The chemical problem at this site was a mixed surface. Anthranilate synthase, which makes anthranilate on the route to tryptophan, was represented by a sequence that may be only one domain of the enzyme. The site combined nonpolar side chains on its strands (Phe41, Val65, Ile74) with polar and charged loops, including Asp43, Arg45, Ser53, Ser79 and Asp80. A binder therefore had to cover greasy patches without stranding charge or leaving polar groups unanswered. The binder was a nanobody, numbered here sequentially along its chain. Every structure and every outcome below was computed, none was measured, and whether any of these designs really binds is unknown.

Target, anthranilate synthase: MRAFEGTAILGVCLGHQAINLAYGGTINRTAPVHGKASEIFHDGRGIFRGLQSPLKGGRYHSLAVEDLAPPLRITATTSDGVVMGVRHRSLPVEGVQFHPESVLTPEGKRLIANWLEGLGR

Starting nanobody: EVQLVESGGGLVQAGGSLRLSCAASGSIANVLLLGWYRQAPGKQRVVVASILGDDFISYSNSVKGRFTISRDNAKNTVYLQMNSLKPEDTAVYYCWLNFGIGNGYWGQGTQVTVSS

The predicted pose of the binder on its target:
Amino acid sequence: MRAFEGTAILGVCLGHQAINLAYGGTINRTAPVHGKASEIFHDGRGIFRGLQSPLKGGRYHSLAVEDLAPPLRITATTSDGVVMGVRHRSLPVEGVQFHPESVLTPEGKRLIANWLEGLGR
Amino acid sequence: EVQLVESGGGLVQAGGSLRLSCAASGSIANVLLLGWYRQAPGKQRVVVASILGDDFISYSNSVKGRFTISRDNAKNTVYLQMNSLKPEDTAVYYCWLNFGIGNGYWGQGTQVTVSS
């Protein structure tokens, strides 16, 4: 997992899944989602600070985090338990399964702004 | 499988208070997401309060400052304290717990009726 040390990372969709895999977790098939918004319950911290929970997040995926890698914590989920966000417990590494850039994610620009503000400090 | 039983609903005058309880048939210590939803007549079920993991609590804007969600892991029970009740709070209230994909459970609901 040294590949992420010293670099701040935000993984989106496949990047979120790759973060979990890189730290020793697993990915598996889930019910496919072809461009639908879901309610995303989140922890109000990091990229989610100041955002309402739940928020709407656009989803386009058929794979999801199955086993969470030990150094990660879950930061967001759907009501049916699909992991929608992860954060490394000590490194500046976060990921989201939903698409902040989608029109289906109205708060997406604020989420990205939160990420960028965390970097520029 | 976990069974959930809500209690504490009833008829109350506007401005009054109720405390809802949701008793789980098993441990809630490792729940990923828990919460209270409500469904008013002719409307869709909507979330009013939630806890993610151990400690992140969120409320809908319509109940913020009036409702308080809490949990007692030793009793495997989730609570919703509802103060300053309004007629628009009239609904069936459902508790809900999710332990991960495929492990979500709903209660049968308890009616809350707020009269003016």

In the starting model, binder Leu32 and Leu33 (CDR1) lay against target Ile74, Thr77 and Phe41. CDR2 covered His42 to Arg45 and Ser53, and CDR3 reached Ser79, Asp80 and Val82. This was the first working design.

### Asn98Val

The first mutant carried Asn98Val in CDR3. It was predicted to associate far more readily than the starting design, and it became the working design. Asn98 had hydrogen-bonded through its side chain to the backbone of target Ser79 and touched Asp80; Val98 kept only nonpolar contact with Ser79. Elsewhere, binder Tyr37 gained a hydrogen bond to Glu39, and both Tyr37 and Leu52 now contacted Phe41. The added contact with Phe41 probably outweighed the lost hydrogen bond.

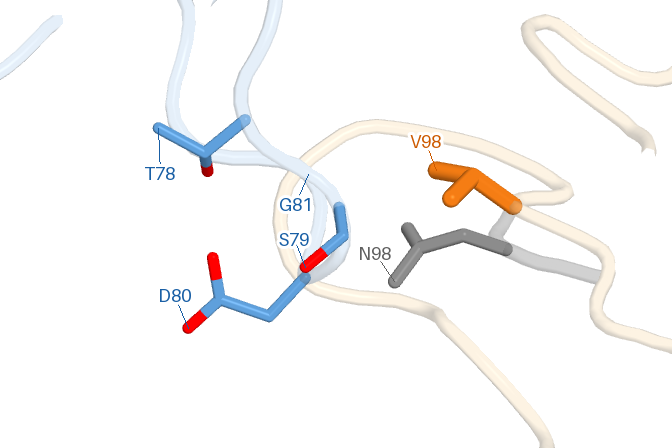
Close-up of Asn98Val beside target Thr78, Ser79, Asp80 and Gly81, with the old side chain in gray, the new one in orange and the target's residues in blue. Here and below, any dashes link polar atoms that lie close in one sampled model; a bond that most other predictions lack is treated as absent in the text.

### Asp55Ser/Phe56Thr

This mutant changed two neighbors in CDR2, Asp55Ser and Phe56Thr. The predicted binding call was a large loss, and the working design stood. Asp55 had formed a salt bridge with target Arg45, whereas Ser55 held no lasting contact. Phe56 had covered His42, Asp43, Gly44 and Ser53; Thr56 reached only Asp43. Losing a charge pair and an aromatic surface together likely explains the result, though the two effects cannot be separated.

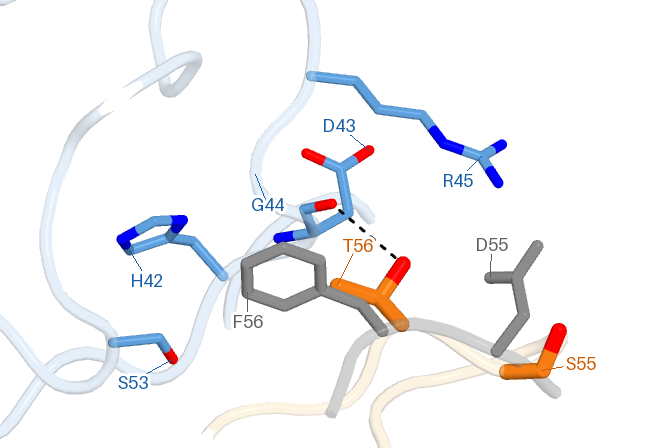
Close-up of Asp55Ser/Phe56Thr with target His42, Asp43, Gly44, Arg45 and Ser53.

### Asp55Gln/Ser58Thr

Here Asp55Gln was joined by Ser58Thr, also in CDR2. In summary, the model expected a severe setback, and the mutant was not carried forward. Gln55 made no stable contact in place of the salt bridge to Arg45. Thr58 still touched Ser53 but lost the hydrogen bonds Ser58 had made to Gln52 and to the backbone of Ser53. A neutral side chain cannot replace the charge of Asp55, which is a plausible part of the cause.

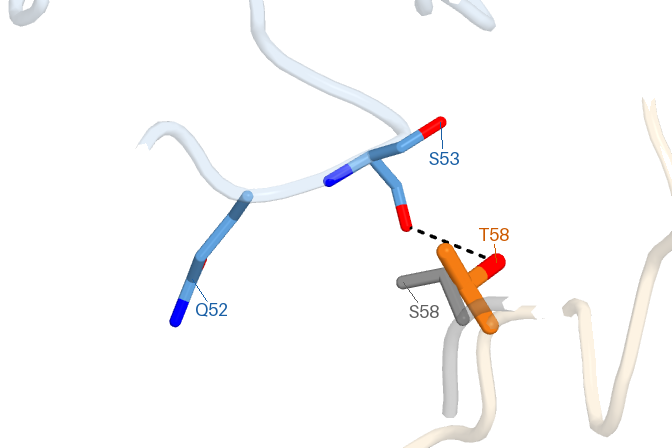
Close-up of Ser58Thr with target Gln52 and Ser53.

### Phe56Arg

This mutant carried one edit, Phe56Arg, at the CDR2 position that covered His42 to Gly44 and Ser53. It was predicted to associate far less readily than the working design, which was kept. Arg56 sat against target Arg45, with Arg73 also near, and the Asp55 salt bridge to Arg45 disappeared. Repulsion between like charges is the likely reason, and with no second edit the loss belongs to this position.

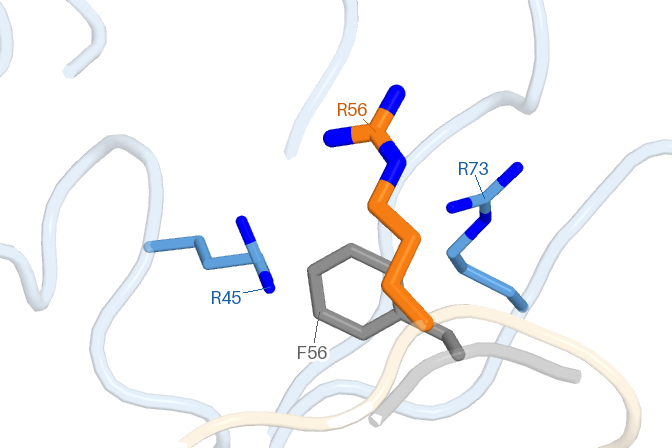
Close-up of Phe56Arg with target Arg45 and Arg73, the old binder laid onto the new pose.

### Val98Ala/Ile101Arg

Two CDR3 edits came together, Val98Ala and Ile101Arg. The predicted binding call was a loss, plain but not among the largest, and the working design remained. Ala98 shifted from Ser79 to Asp80. Ile101 had rested on the nonpolar Ile74 and Val83, while Arg101 formed a salt bridge with target Glu66. Contacts of Tyr37 and Leu52 with Phe41 were lost. The new charge pair apparently did not repay the lost nonpolar contact.

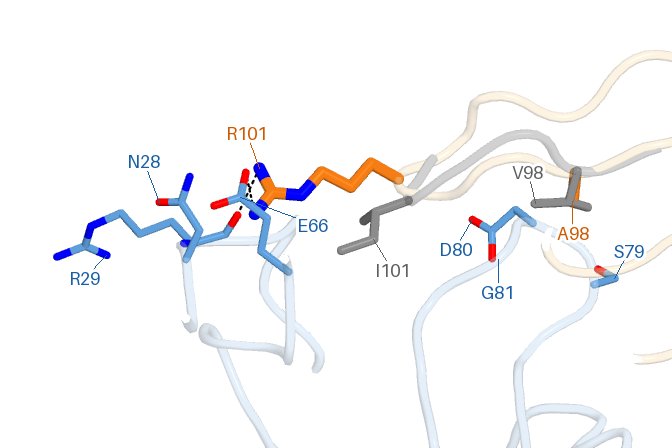
Close-up of Val98Ala/Ile101Arg with target Asn28, Arg29, Glu66, Ser79, Asp80 and Gly81, the old binder laid onto the new pose.

### Ser50Gly/Phe56Trp

This mutant combined Ser50Gly and Phe56Trp in CDR2. In summary, it was a large predicted setback and was set aside. Ser50 had touched Phe41, and Phe56 had covered His42, Asp43, Gly44 and Ser53. The model gave no dependable placement for the mutant, so its new contacts cannot be read. The larger Trp may not have fitted where Phe did, but the paired edits leave this open.

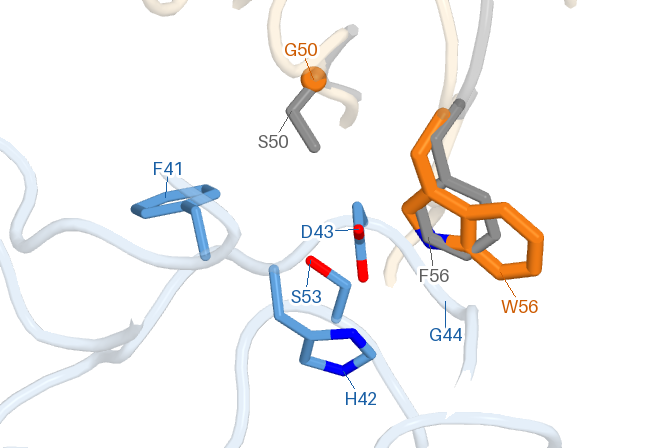
Close-up of Ser50Gly/Phe56Trp with target Phe41, His42, Asp43, Gly44 and Ser53.

### Trp96Leu/Gly100Tyr

The edits were Trp96Leu and Gly100Tyr, both in CDR3. The mutant was predicted to associate far less readily than the working design, which was retained. Trp96 had contacted Phe41 and Ser79 and hydrogen-bonded to the backbone of Ser79; Gly100 had only grazed Gly81. With no trustworthy bound arrangement predicted, the contacts do not show which edit did the harm.

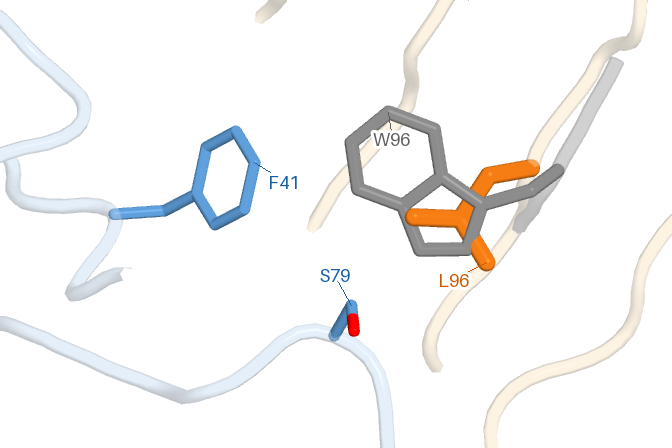
Close-up of Trp96Leu with target Phe41 and Ser79.

### Leu32Phe/Ile101Glu

This mutant paired Leu32Phe in CDR1 with Ile101Glu in CDR3. The predicted binding call was a large loss, and neither edit was kept. Leu32 had lain on Ile74 and Thr77, and Ile101 on Ile74 and Val83. The model could not settle the mutant's position. A negative charge placed in a nonpolar contact, with target Glu66 nearby, is a likely contributor, although Leu32Phe was not tested apart.

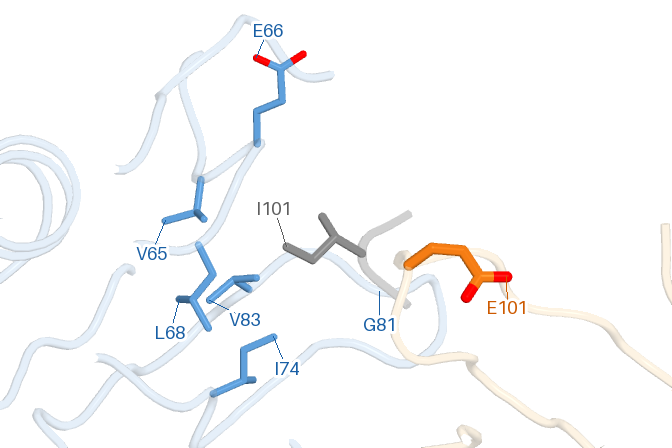
Close-up of Ile101Glu with target Val65, Glu66, Leu68, Ile74, Gly81 and Val83, the variant laid onto the earlier design's pose.

### Gly102Asn/Gly104Ala

Two CDR3 glycines were replaced, as Gly102Asn and Gly104Ala. In summary, the mutant was a clear predicted improvement and became the working design, now carrying Val98, Asn102 and Ala104. Asn102 kept the backbone-to-backbone hydrogen bond with target Gly81. Ala104 rested on Asp80, which Gly104 had scarcely met, while Tyr37 lost its contact with Phe41. The added methyl contact may have helped, but the edits were not separated.

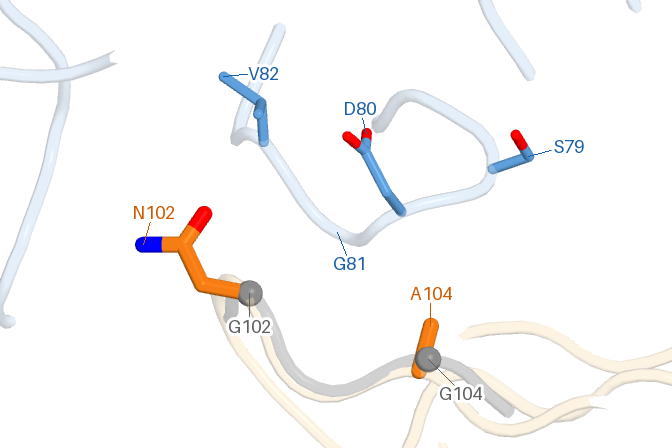
Close-up of Gly102Asn/Gly104Ala with target Ser79, Asp80, Gly81 and Val82.

### Ser50Leu/Asp55Asn

This mutant carried Ser50Leu and Asp55Asn in CDR2. It was predicted to associate far less readily than the working design, which was unchanged. Leu50 still touched Phe41, as Ser50 had, but Leu33 lost its contact with Thr77. Asn55 kept a hydrogen bond to Arg45 in place of the salt bridge. Loss of the negative charge probably mattered, with an unknown share due to the bulkier Leu50.

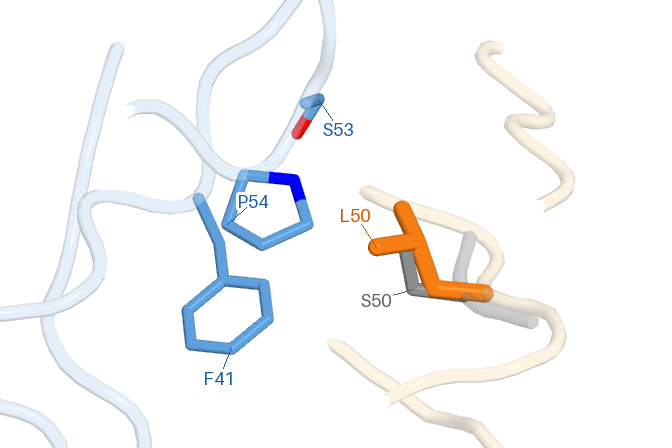
Close-up of Ser50Leu with target Phe41, Ser53 and Pro54.

### Leu33Arg/Ile101Phe

The edits here were Leu33Arg in CDR1 and Ile101Phe in CDR3. The predicted binding call was a large loss, so both were dropped. Leu33 had lain on Phe41 and Thr77, and Ile101 on Ile74 and Val83. No reliable pose emerged for the mutant. Putting a charge in Leu33's nonpolar contact is a likely cause, but Ile101Phe could also have contributed.

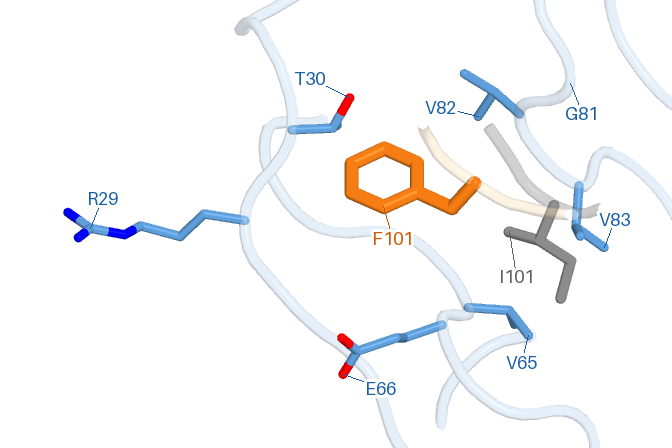
Close-up of Ile101Phe with target Arg29, Thr30, Val65, Glu66, Gly81, Val82 and Val83.

### Tyr59Ser

This mutant carried Tyr59Ser alone, at the end of CDR2. In summary, it was a neutral change by prediction, and the working design kept Tyr59. The residue's contact was a hydrogen bond from its own backbone to target Gln52, and Ser59 preserved it. Since the side chain made no listed contact, its replacement plausibly cost little.

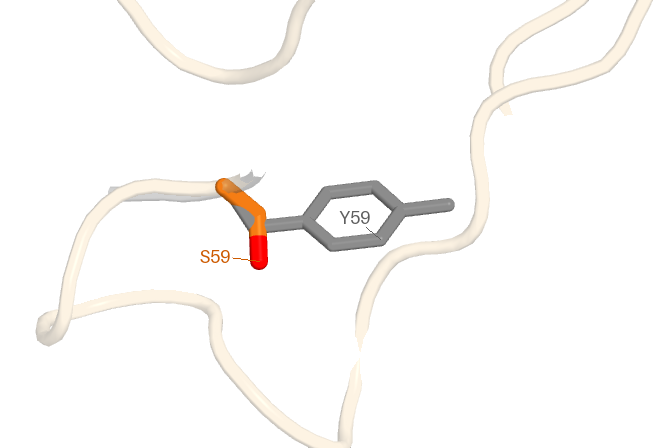
Close-up of Tyr59Ser, with no target residue close enough to be drawn.

### Leu33Met/Leu52Ile

Two nonpolar swaps were made, Leu33Met in CDR1 and Leu52Ile in CDR2. The mutant was predicted to associate less readily than the working design, by a plain margin, and was not adopted. Met33 kept contact with Phe41 and Thr77. Ile52 still met His42 and Asp43 but lost Phe41, and Leu32 lost Thr77. The reduced nonpolar contact probably explains the loss, without assigning it to either edit.

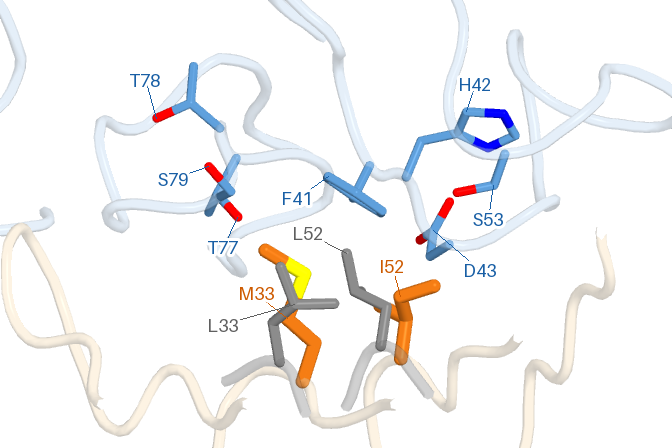
Close-up of Leu33Met/Leu52Ile with target Phe41, His42, Asp43, Ser53, Thr77, Thr78 and Ser79.

### Leu33Tyr/Tyr59Phe

This mutant joined Leu33Tyr in CDR1 to Tyr59Phe in CDR2. The predicted binding call was a large loss, and the working design stayed as it was. Leu33 had contacted Phe41 and Thr77, and Tyr59 had supplied its backbone hydrogen bond to Gln52. The mutant's pose was too uncertain to interpret. The bulk and polarity of Tyr33 may have been unwelcome, but this remains a guess.

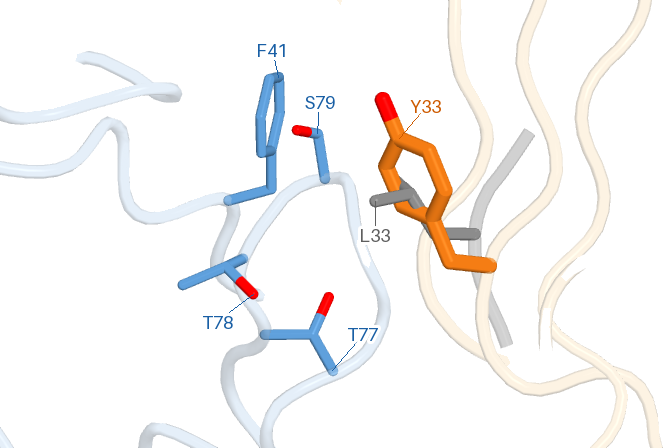
Close-up of Leu33Tyr with target Phe41, Thr77, Thr78 and Ser79.

### Leu52Phe/Trp96Gly

The edits were Leu52Phe in CDR2 and Trp96Gly in CDR3. In summary, the model expected a clear improvement, and both entered the working design. Phe52 kept Phe41, His42 and Asp43 and added Thr75 and Ala76. Gly96 gave up Trp96's contacts, while Tyr37 and Val98 gained contact with Ser79 and Tyr37 regained Phe41. Ser58 lost its hydrogen bonds to Gln52 and the Ser53 backbone. The broader aromatic contact at position 52 probably helped offset these losses.

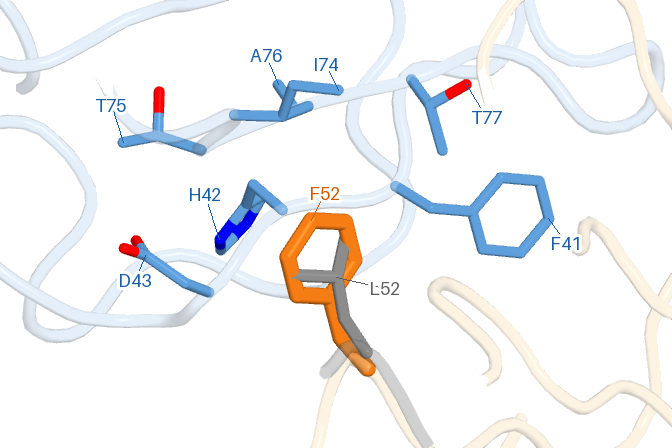
Close-up of Leu52Phe with target Phe41, His42, Asp43, Ile74, Thr75, Ala76 and Thr77.

### Phe52Asp/Ser58Trp

This mutant combined Phe52Asp and Ser58Trp in CDR2. It was predicted to associate far less readily than the working design, which was kept. Phe52 had spanned Phe41, His42, Asp43, Thr75 and Ala76, and Ser58 had touched Ser53. The mutant had no well-defined predicted pose. Replacing an aromatic side chain with a negative one near target Asp43 likely hurt, though Trp58 may have added to it.

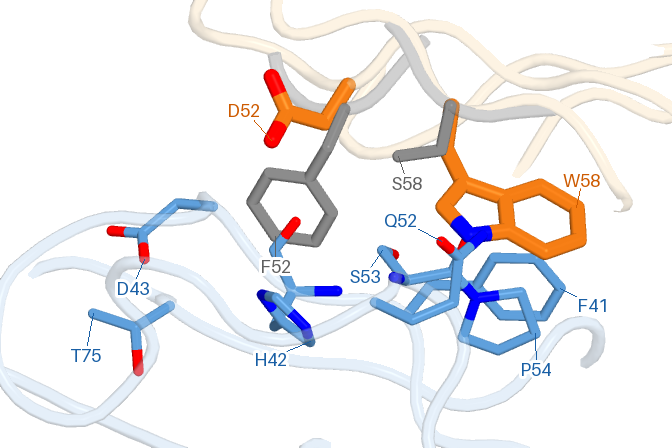
Close-up of Phe52Asp/Ser58Trp with target Phe41, His42, Asp43, Gln52, Ser53, Pro54 and Thr75, the variant laid onto the earlier design's pose.

### Phe56Ser/Ala104His

The edits were Phe56Ser in CDR2 and Ala104His in CDR3. The predicted binding call was a large loss, and neither was retained. Phe56 had covered His42, Asp43, Gly44 and Ser53, and Ala104 had rested on Asp80. The model offered no firm arrangement for the mutant. Loss of the aromatic surface at position 56 is a probable cause, with the effect of His104 unresolved.

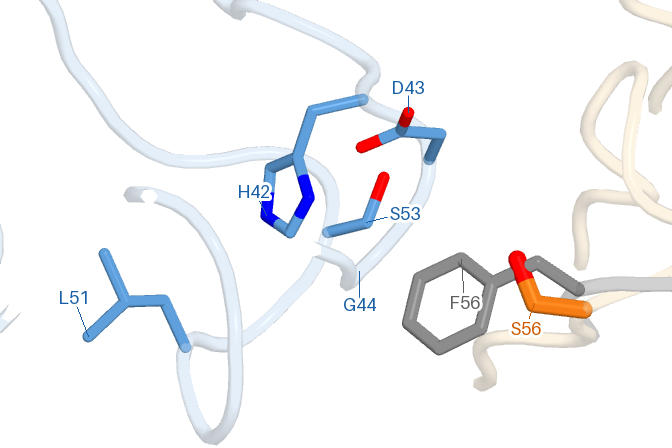
Close-up of Phe56Ser with target His42, Asp43, Gly44, Leu51 and Ser53, the variant laid onto the earlier design's pose.

### The final design

The best design was therefore the one carrying Leu52Phe, Trp96Gly, Asn98Val, Gly102Asn and Gly104Ala. It was predicted to bind far better than the starting nanobody, through a confidently modelled interface.

Final nanobody: EVQLVESGGGLVQAGGSLRLSCAASGSIANVLLLGWYRQAPGKQRVVVASIFGDDFISYSNSVKGRFTISRDNAKNTVYLQMNSLKPEDTAVYYCGLVFGINNAYWGQGTQVTVSS

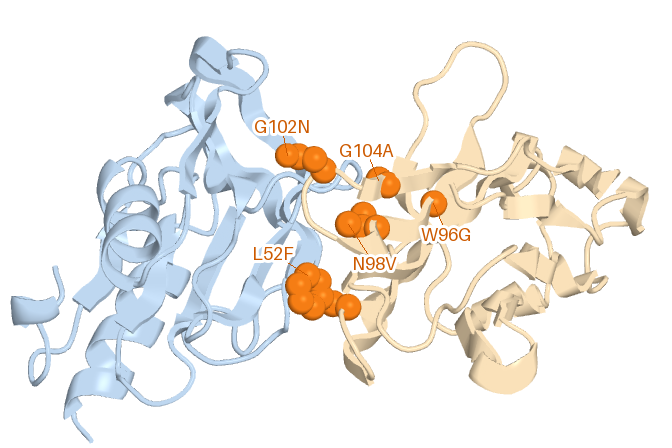
The whole final complex, with the target in pale blue, the binder in pale orange and the side chains that differ from the start shown as orange spheres.

### What this target wants from a binder

The predictions favored a nonpolar core flanked by one well-placed negative charge. Phe56 was the clearest requirement: Arg alone was strongly unfavorable, and Thr, Ser and Trp each failed in paired mutants. Position 52 favored a broad aromatic side chain over Ile or Asp, again judged from pairs. Leu33 and Ile101 were best left nonpolar, but not every nonpolar substitute served, since mutants with Met33 or Phe101 also lost ground. Leu32 contributed to the same surface, and its one replacement, Phe, was tested only beside Ile101Glu.

Asp55 was favored opposite target Arg45. Ser, Gln and Asn all accompanied large losses, even though Asn kept a hydrogen bond, so the full negative charge appeared to matter; each had a partner edit, however. Small Ser50 was also favored over Gly or Leu, with the same caution.

In CDR3, Val98 had the firmest support, because Asn98Val was tested alone. Asn102 and Ala104 were favored as a pair, while Trp96 proved dispensable when Phe52 was present. The side chain of Tyr59 seemed replaceable by Ser. The predictions advised against positive charge near Arg45, charge within the nonpolar contacts, and trading those contacts for a new salt bridge, as with Arg101 and Glu66.